The target is the MbcA/ParS/Xre antitoxin family protein from Alcanivorax, possibly one domain of it: MKSTDQNDSALFKHLLAKASPLFSGDEAQTKRWLLTPLDILGGQAPYERAQNEEGLKEVQDLIGRLLHGVFS
The starting binder is a nanobody, numbered here sequentially along the chain shown: QVQLVESGGGLVQVGGSLRLSCVVSGSVSDSYLLGWYRQAPGKRREMVADIFRTGSTKYAGSVKGRFTISRDNAKKTSYLQMNNVKPEDTGVYYCRLLEEDDYWGQGTQVTVSS

Backbone model:
């Protein structure tokens, strides 16, 4: 484990930081979103999808699009 | 208040099998992540396996091919099937539930003997 919070993966912490602005910094809502299956991700949660390089890129792109208002 | 109760730990011989269970009680969302972690004396707690609500799984390299995590969403229960156990699998095994909050069980001891 690479985290100072030894129970959370580096990936989970990275996604928390990147997605946090979607919820005005609300950590609880951000965590909920990362763990919620989404149709746009084929029924997988963002954290679930991000477990490989291709999925991580998809999730990062999704966050970027949502931050810029492309999807609601 | 969410509670996690582990069971199934005990003494097992090298090469043997053991099945751990974790029952979740209380009000939790349907989007939660269930996992199993372990801690040997003097070592950090380490991830063993995670299972998403969809059934997708992730394993530590040291247990791939030997351990299987599964879940029964109707029973709010996760299982860890431990096969071909090794001495390094000895430790306290903790059930984890991750959602908005992070919940842990009290742990169940697994001891692998030769």
């Amino acid at each position: 484990m690479k985290s100072t919070d030894q129970n959370d993966s580096a990936l989970f912490k990275h996604l928390l930081a990147k997605a946090s602005p979607l919820f005005s910094g609300d950590e609880a809502q951000t965590k909920r979103w990362l763990l919620t299956p989404l149709d746009i991700l084929g029924g997988q949660a963002p954290y679930e999808r991000a477990q490989n390089e291709e999925g991580l890129k998809e999730v990062q792109d999704l966050i970027g699009r949502l931050l810029h208002g492309v999807f609601s | 208040q969410v509670q996690l109760v582990e069971s199934g730990g005990g003494l097992v011989q090298v090469g043997g099998s053991l099945r751990l269970s974790c029952v979740v009680s209380g009000s939790v969302s349907d989007s939660y992540l269930l996992g199993w972690y372990r801690q040997a004396p003097g070592k950090r707690r380490e991830m063993v396996a995670d299972i998403f609500r969809t059934g997708s799984t992730k394993y530590a390299g040291s247990v791939k091919g030997r351990f299987t995590i599964s879940r029964d969403n109707a029973k709010k229960t996760s299982y860890l099937q431990m096969n071909n156990v090794k001495p390094e699998d000895t430790g306290v095994y903790y059930c984890r539930l991750l959602e908005e909050d992070d919940y842990w069980g009290q742990g169940t001891q697994v001891t692998v003997s030769s």
Every structure and every verdict on binding below was computed, not measured.

The first candidate to be evaluated was F52L, made in the current lead, which at this point was the starting design. This binder was predicted to bind far more weakly than the lead, so the lead stayed as it was. Phe52 sits in CDR2, where its aromatic ring rested against Tyr47 and Glu48 on a helix of the target. With Leu52 the model reached no placement it could trust, so no new contacts can be read. A likely reason is the loss of the ring: leucine is greasy too, but it cannot offer Tyr47 an aromatic partner.

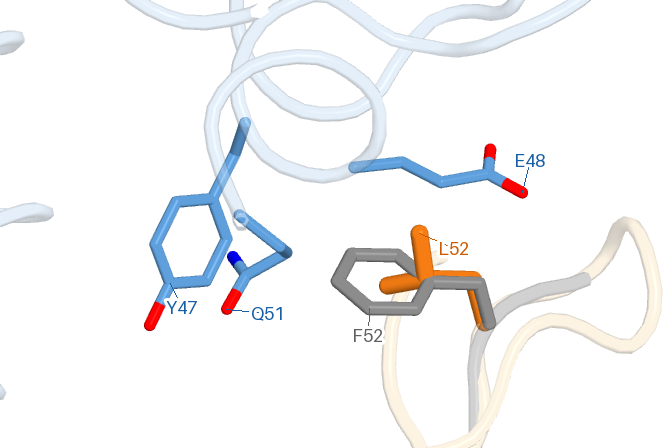
Close-up of F52L laid onto the earlier design's pose, with the old side chain in gray, the new one in orange and target residues Tyr47, Glu48 and Gln51 in blue. The close-ups each come from a single predicted structure, whose polar contacts are dashed; the text follows the consensus of the predictions, so the two can differ.

Predicted binding to the target was examined next for the L33V candidate, and the result was a loss relative to the current lead, which was kept. Leu33, in CDR1, lay against the target's Leu35 and Tyr47, a small hydrophobic patch. Val33 came without a dependable pose. Valine is also hydrophobic but shorter, so it probably filled the space beside those two residues less well.

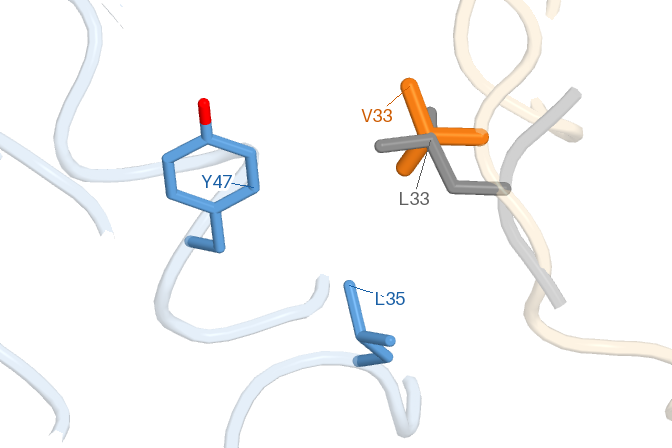
Close-up of L33V, with target residues Leu35 and Tyr47.

When F52Y was introduced into the current lead, predicted binding was greatly weakened, and the mutation was not carried forward. The position is the CDR2 one that met the target's Tyr47 and Glu48 through a phenylalanine ring. Tyrosine keeps the ring and adds only a hydroxyl, yet the modelled complex lost its certainty. The added polar group may have been poorly tolerated there, though without a reliable pose this remains a guess.

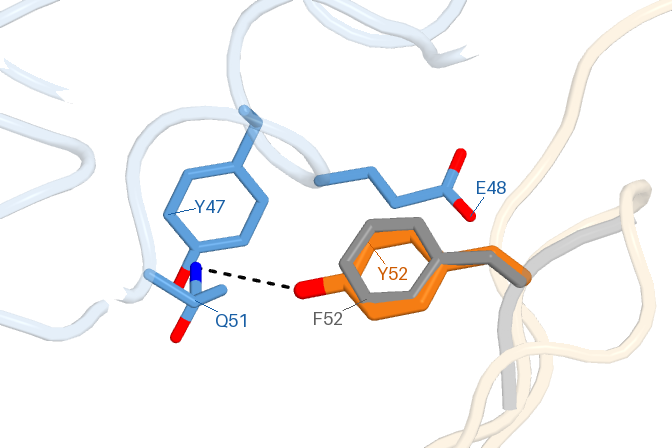
Close-up of F52Y, with target residues Tyr47, Glu48 and Gln51.

The annotation for T54R was that it made the binder much worse at binding the target, by prediction, and the current lead stood. Thr54, also in CDR2, touched the target's Glu48 and formed a hydrogen bond with it. Arg54 might have been expected to suit an acidic neighbor, since the charges are opposite, but its position could not be modelled with confidence. Its much greater size is one possible reason that the favorable charge did not help.

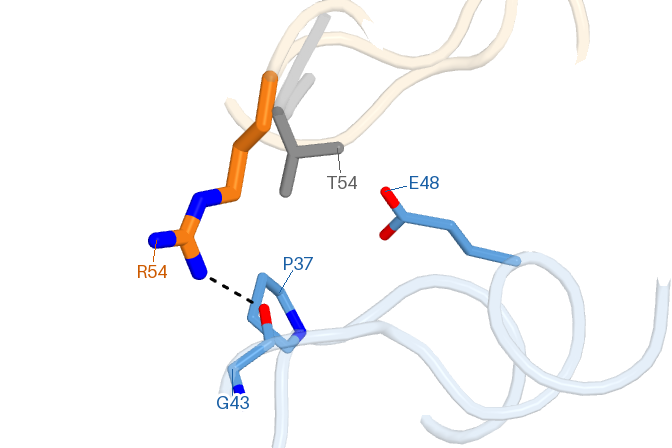
Close-up of T54R, with target residues Pro37, Gly43 and Glu48.

The next candidate evaluated carried two mutations, F52P + R96Y. It was predicted to bind far more weakly than the current lead, which was retained. Phe52 had its contacts with the target's Tyr47 and Glu48, while Arg96, in CDR3, formed a salt bridge with the target's Asp8. Neither replacement was placed confidently. Proline has no aromatic ring and tyrosine has no positive charge, so both original interactions were probably compromised, but this pair alone cannot divide the blame.

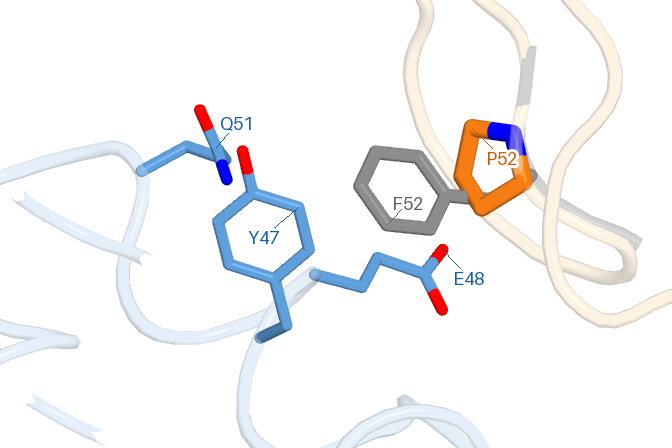
Close-up of F52P laid onto the earlier design's pose, with target residues Tyr47, Glu48 and Gln51.

Predicted binding was then examined for S29K + F52L, and the result was a large loss relative to the current lead, which did not change. Ser29, in CDR1, made only slight contact with the target's Arg32; Phe52 held its place against Tyr47 and Glu48. Neither new side chain had a trustworthy pose. F52L had already been predicted to cause a large loss by itself, which may be enough to account for this result. Lys29 would put a positive charge near Arg32, an unpromising match, but its own effect was not isolated.

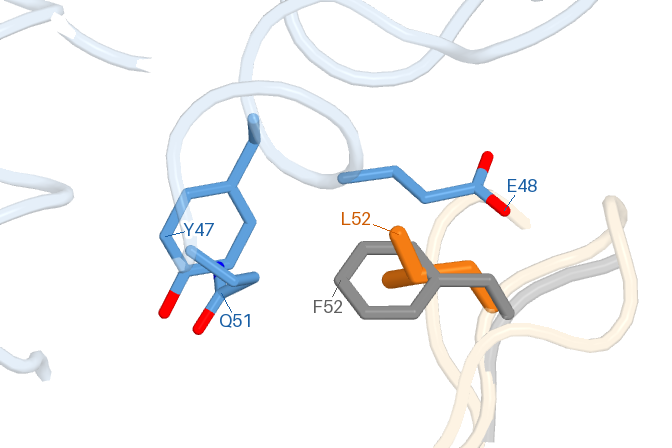
Close-up of F52L from the paired candidate, laid onto the earlier design's pose, with target residues Tyr47, Glu48 and Gln51.

When L33V + E100D was introduced into the current lead, predicted binding was greatly weakened, and neither mutation was kept. Leu33 had rested on the target's Leu35 and Tyr47. Glu100, in CDR3, lay against Ala28 and Arg32 and formed a salt bridge with Arg32. Both replacements lacked a confident placement. L33V alone had given a plain loss rather than a large one, so E100D may have added to the harm. Aspartate keeps the negative charge but is shorter, and so may reach Arg32 less well.

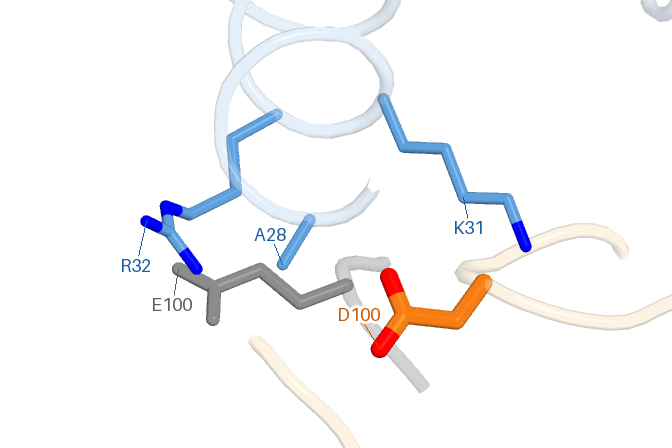
Close-up of E100D, with target residues Ala28, Lys31 and Arg32.

The annotation for F52K + K58L was that the pair made the binder much worse at binding the target, again by prediction, and the current lead was left in place. Both positions are in CDR2. Phe52 covered the target's Tyr47 and Glu48, and Lys58 formed a hydrogen bond with Gln51. No reliable pose emerged for either new residue. Leucine cannot make a side-chain hydrogen bond to Gln51, and lysine lacks the ring of Phe52, so both changes plausibly cost something. Their shares cannot be separated.

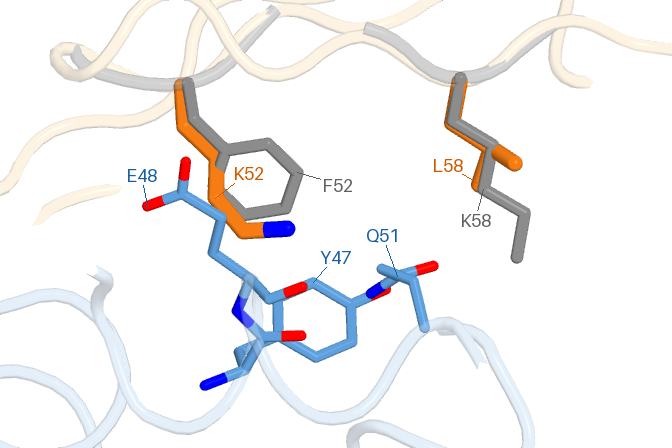
Close-up of F52K + K58L laid onto the earlier design's pose, with target residues Tyr47, Glu48 and Gln51.

S29W was evaluated next, on its own. This binder was predicted to bind more weakly than the current lead, so Ser29 was retained. The serine, in CDR1, had only a light contact with the target's Arg32. Trp29 is far larger and could in principle have covered more of that arginine, but the model did not settle on a position for it. Its bulk may simply have been hard to fit at this edge of the interface.

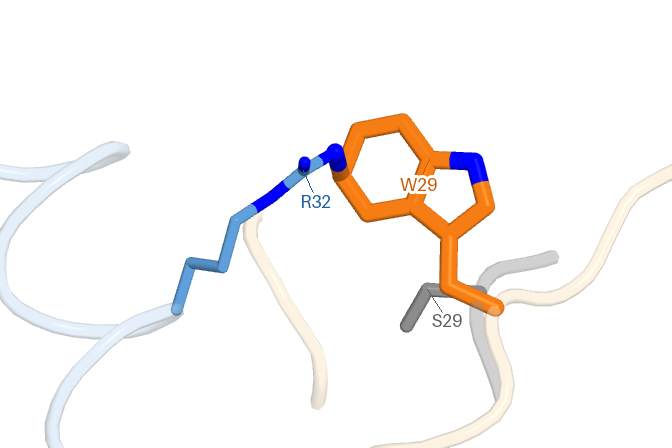
Close-up of S29W, with target residue Arg32.

Predicted binding was examined for R96Y alone, and the result was a loss relative to the current lead, which was kept. Here the new contacts could be read. Arg96 had formed a salt bridge with the target's Asp8; Tyr96 instead touched Asn7 and hydrogen-bonded to it. The binder also shifted on the target. Leu33 lost its contact with Tyr47, Tyr37 lost its hydrogen bond to the backbone of Asn7, and the binder's Asp102 no longer sat near the like-charged Asp8. The likely cost was the charge pairing with Asp8, which a neutral tyrosine cannot replace.

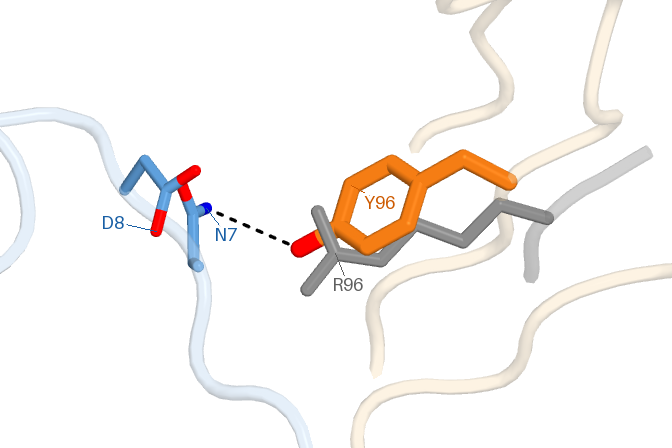
Close-up of R96Y, with target residues Asn7 and Asp8.

When S56L was introduced into the current lead, predicted binding was weakened, and the mutation was dropped. Ser56, in CDR2, had touched the target's Glu48 and formed a hydrogen bond with it. Leu56 still lay against Glu48 and reached Gln51 as well, but the hydrogen bond was gone. More contact did not make up for it, probably because a greasy side chain is a poor partner for two polar ones.

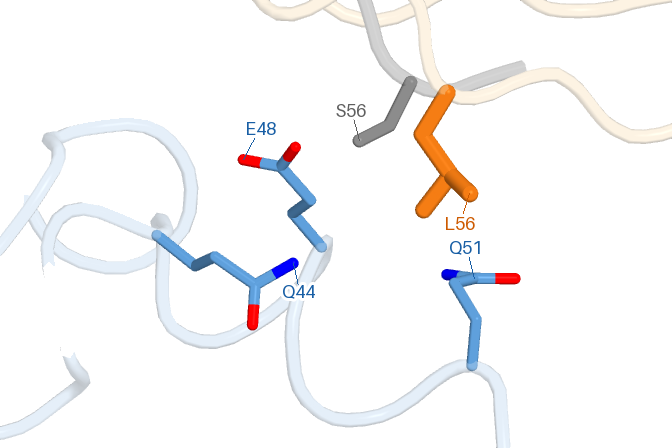
Close-up of S56L, with target residues Gln44, Glu48 and Gln51.

The annotation for T54I + E99D was that the pair made the binder worse at binding the target, by prediction, and the current lead remained. Thr54 had contacted and hydrogen-bonded to the target's Glu48. Glu99, in CDR3, made only marginal contact with Lys31 and Leu35. Neither new residue was modelled confidently. Isoleucine lacks threonine's hydroxyl and so cannot keep the bond to Glu48, a plausible part of the loss, but the effect of E99D was not separated from it.

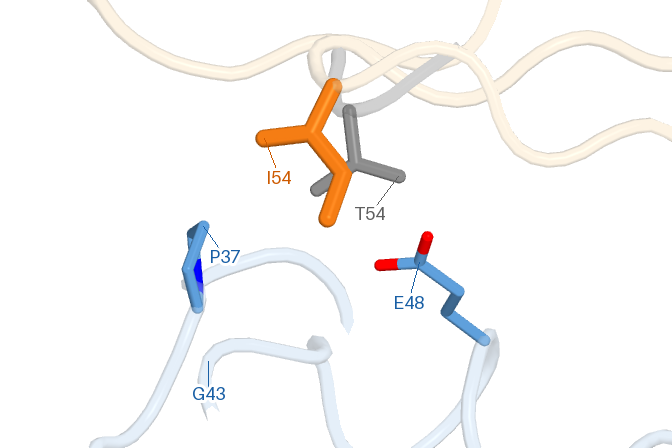
Close-up of T54I, with target residues Pro37, Gly43 and Glu48.

E99H was the next candidate evaluated. This binder was predicted to bind more strongly than the current lead, and it became the new lead. The contacts do not explain why. Glu99 had only grazed the target's Lys31 and Leu35, and His99 did the same. On charge alone, giving up an acid near a lysine would not look helpful, so the source of the predicted gain remains open.

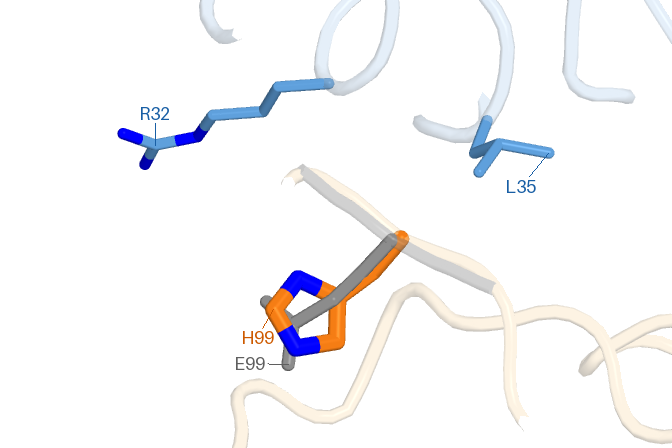
Close-up of E99H, with target residues Arg32 and Leu35.

Predicted binding was examined for S31E, now in the background carrying His99, and the result was a loss relative to the current lead, which was kept. Ser31, in CDR1, lightly brushed the target's Leu35, Thr36 and Pro37. Glu31 settled against Thr36. Elsewhere, the binder's Arg45 gained contact with Asn7, while its Asp102 came near Asp5, another negative charge. The extra contacts did not translate into a better prediction, perhaps because a charged side chain gains little beside Leu35 and Pro37.

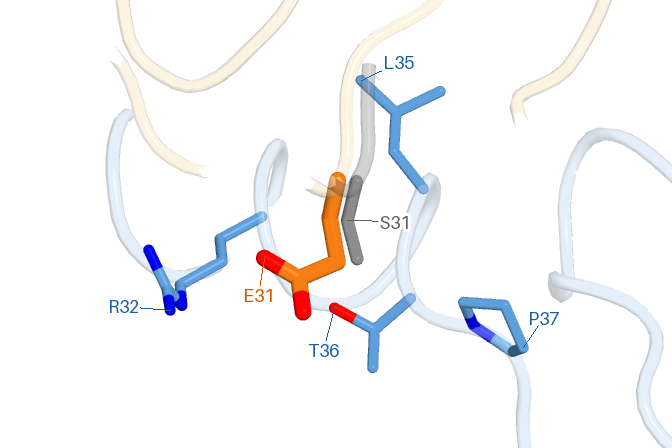
Close-up of S31E, with target residues Arg32, Leu35, Thr36 and Pro37.

When S31L + R53Q was introduced into the current lead, predicted binding was improved, and both mutations were carried forward. Ser31 had brushed Leu35, Thr36 and Pro37 of the target; Leu31 had no lasting contact with it. Arg53, in CDR2, had only skimmed Pro37, whereas Gln53 lay firmly against it. The neighboring Tyr32 of the binder also gained contact with Leu35. Uncharged side chains may suit this region around Leu35 and Pro37 better, but the two mutations were never tested apart.

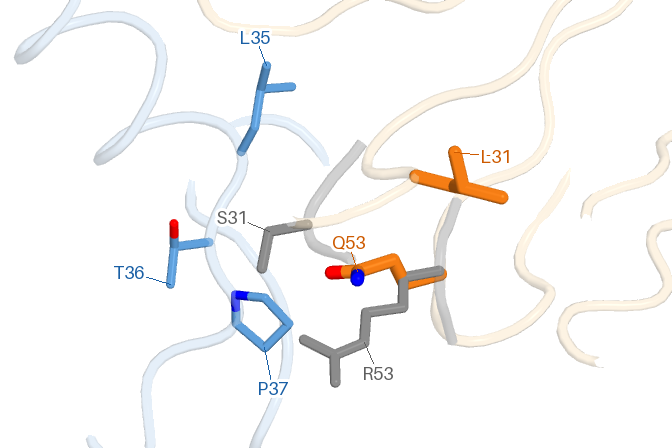
Close-up of R53Q + S31L, with target residues Leu35, Thr36 and Pro37.

The annotation for F52D was that it made the binder much worse at binding the target, by prediction, and the current lead was unchanged. In this lead Phe52 touched the target's Gln51 as well as Tyr47 and Glu48. Asp52 had no dependable pose. Aspartate removes the aromatic surface and brings a negative charge towards Glu48, which is also negative, so an unfavorable result is easy to rationalize.

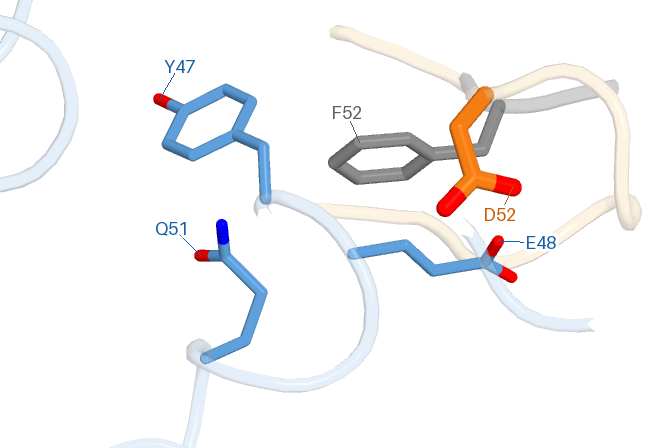
Close-up of F52D laid onto the earlier design's pose, with target residues Tyr47, Glu48 and Gln51.

D102H was evaluated next. This binder was predicted to bind far more weakly than the current lead, so Asp102 stayed. Asp102, in CDR3, sat near the target's Asp8, an apparently poor pairing of like charges. His102 seemed to repair that: it touched Thr4 and Asn7 and hydrogen-bonded to Asp8. However, the salt bridge between the binder's Arg96 and Asp8 disappeared. Losing that charge pair probably outweighed the new contacts.

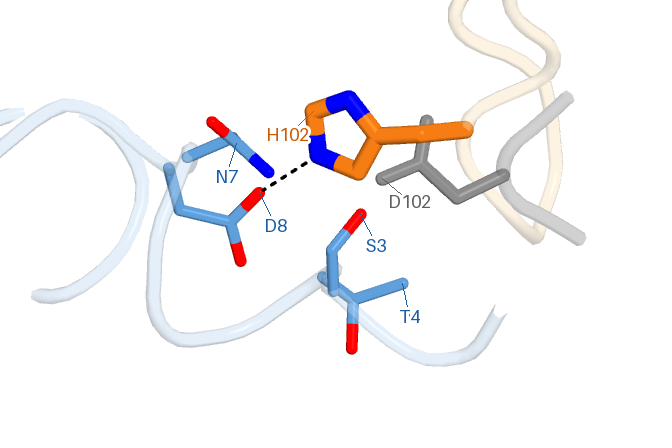
Close-up of D102H, with target residues Ser3, Thr4, Asn7 and Asp8.

Predicted binding was examined for K58R, and the result was a gain over the current lead, so it was adopted. Lys58, in CDR2, had one hydrogen-bonding partner on the target, Gln51. Arg58 hydrogen-bonded to both Tyr47 and Gln51 and lay against both. Phe52 gave up its contact with Gln51 in the process. Arginine is larger than lysine and can form more hydrogen bonds, which fits the broader contact.

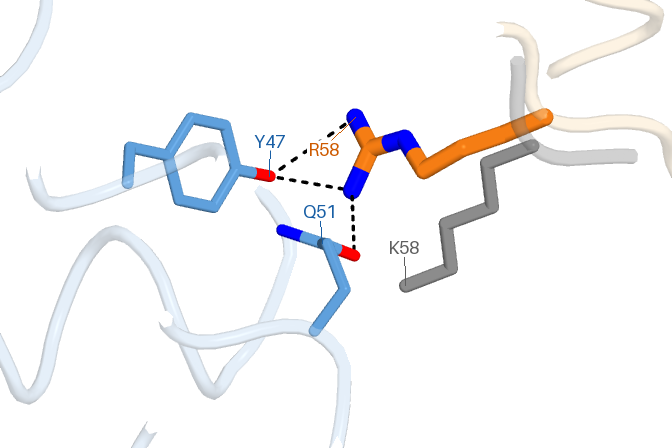
Close-up of K58R, with target residues Tyr47 and Gln51.

That candidate was the best of the series. It carries S31L + R53Q + K58R + E99H relative to the starting design, is predicted to bind far better than that design, and has a confidently modelled interface: QVQLVESGGGLVQVGGSLRLSCVVSGSVSDLYLLGWYRQAPGKRREMVADIFQTGSTRYAGSVKGRFTISRDNAKKTSYLQMNNVKPEDTGVYYCRLLHEDDYWGQGTQVTVSS

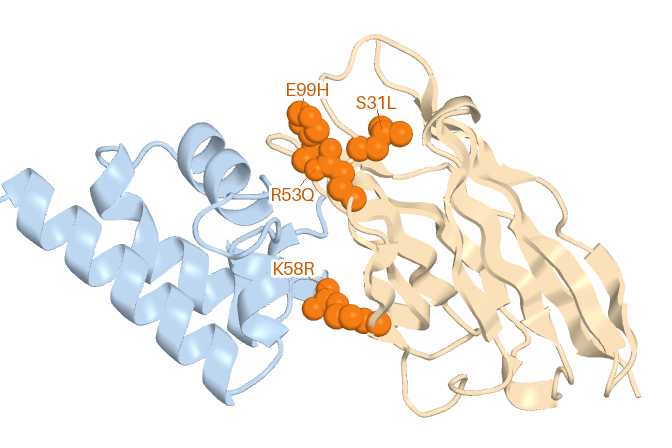
The whole final complex, with the target in pale blue, the binder in pale orange and the side chains that differ from the start shown as orange spheres.

The predictions favor a binder that treats this target as a few distinct patches. The clearest demand is at position 52, which faces Tyr47 and Glu48. Phenylalanine was favored there; leucine, tyrosine and aspartate each gave a large predicted loss alone, and proline and lysine fared no better in pairs. Nearby, Leu33 is best left alone, since even the modest change to valine was unfavorable.

Around Glu48, small hydroxyl-bearing side chains were favored: Thr54 and Ser56 both hydrogen-bond to it. Arginine at 54 and leucine at 56 were each predicted to be worse, and isoleucine at 54 was worse in a pair. At position 58, arginine was favored over lysine, with polar contacts to Tyr47 and Gln51. Leucine there was tried only alongside a change at 52, so its own effect is unknown.

In CDR3, the predictions favor keeping Arg96 paired with Asp8. Tyrosine at 96 lost that pairing, and so did histidine at 102, so Asp102 is better kept despite its like-charged neighbor. Glu100 pairs with Arg32; shortening it to aspartate looked unhelpful, but only in combination. Histidine at 99 was favored for reasons the contacts do not show.

Near Leu35 and Pro37, Leu31 and Gln53 were favored as a pair, with the credit undivided, while glutamate at 31 was not. At position 29, tryptophan was unfavorable, and lysine was never tested alone. Tyr32, Leu98 and Trp104 also contribute contacts, to Leu35, to Phe12 and Leu35, and to Asn7 respectively, but no replacements were tried there. Above all, the things to avoid are losing the ring at 52, putting greasy side chains against Glu48, and trading away the charge pair with Asp8 for extra contacts nearby.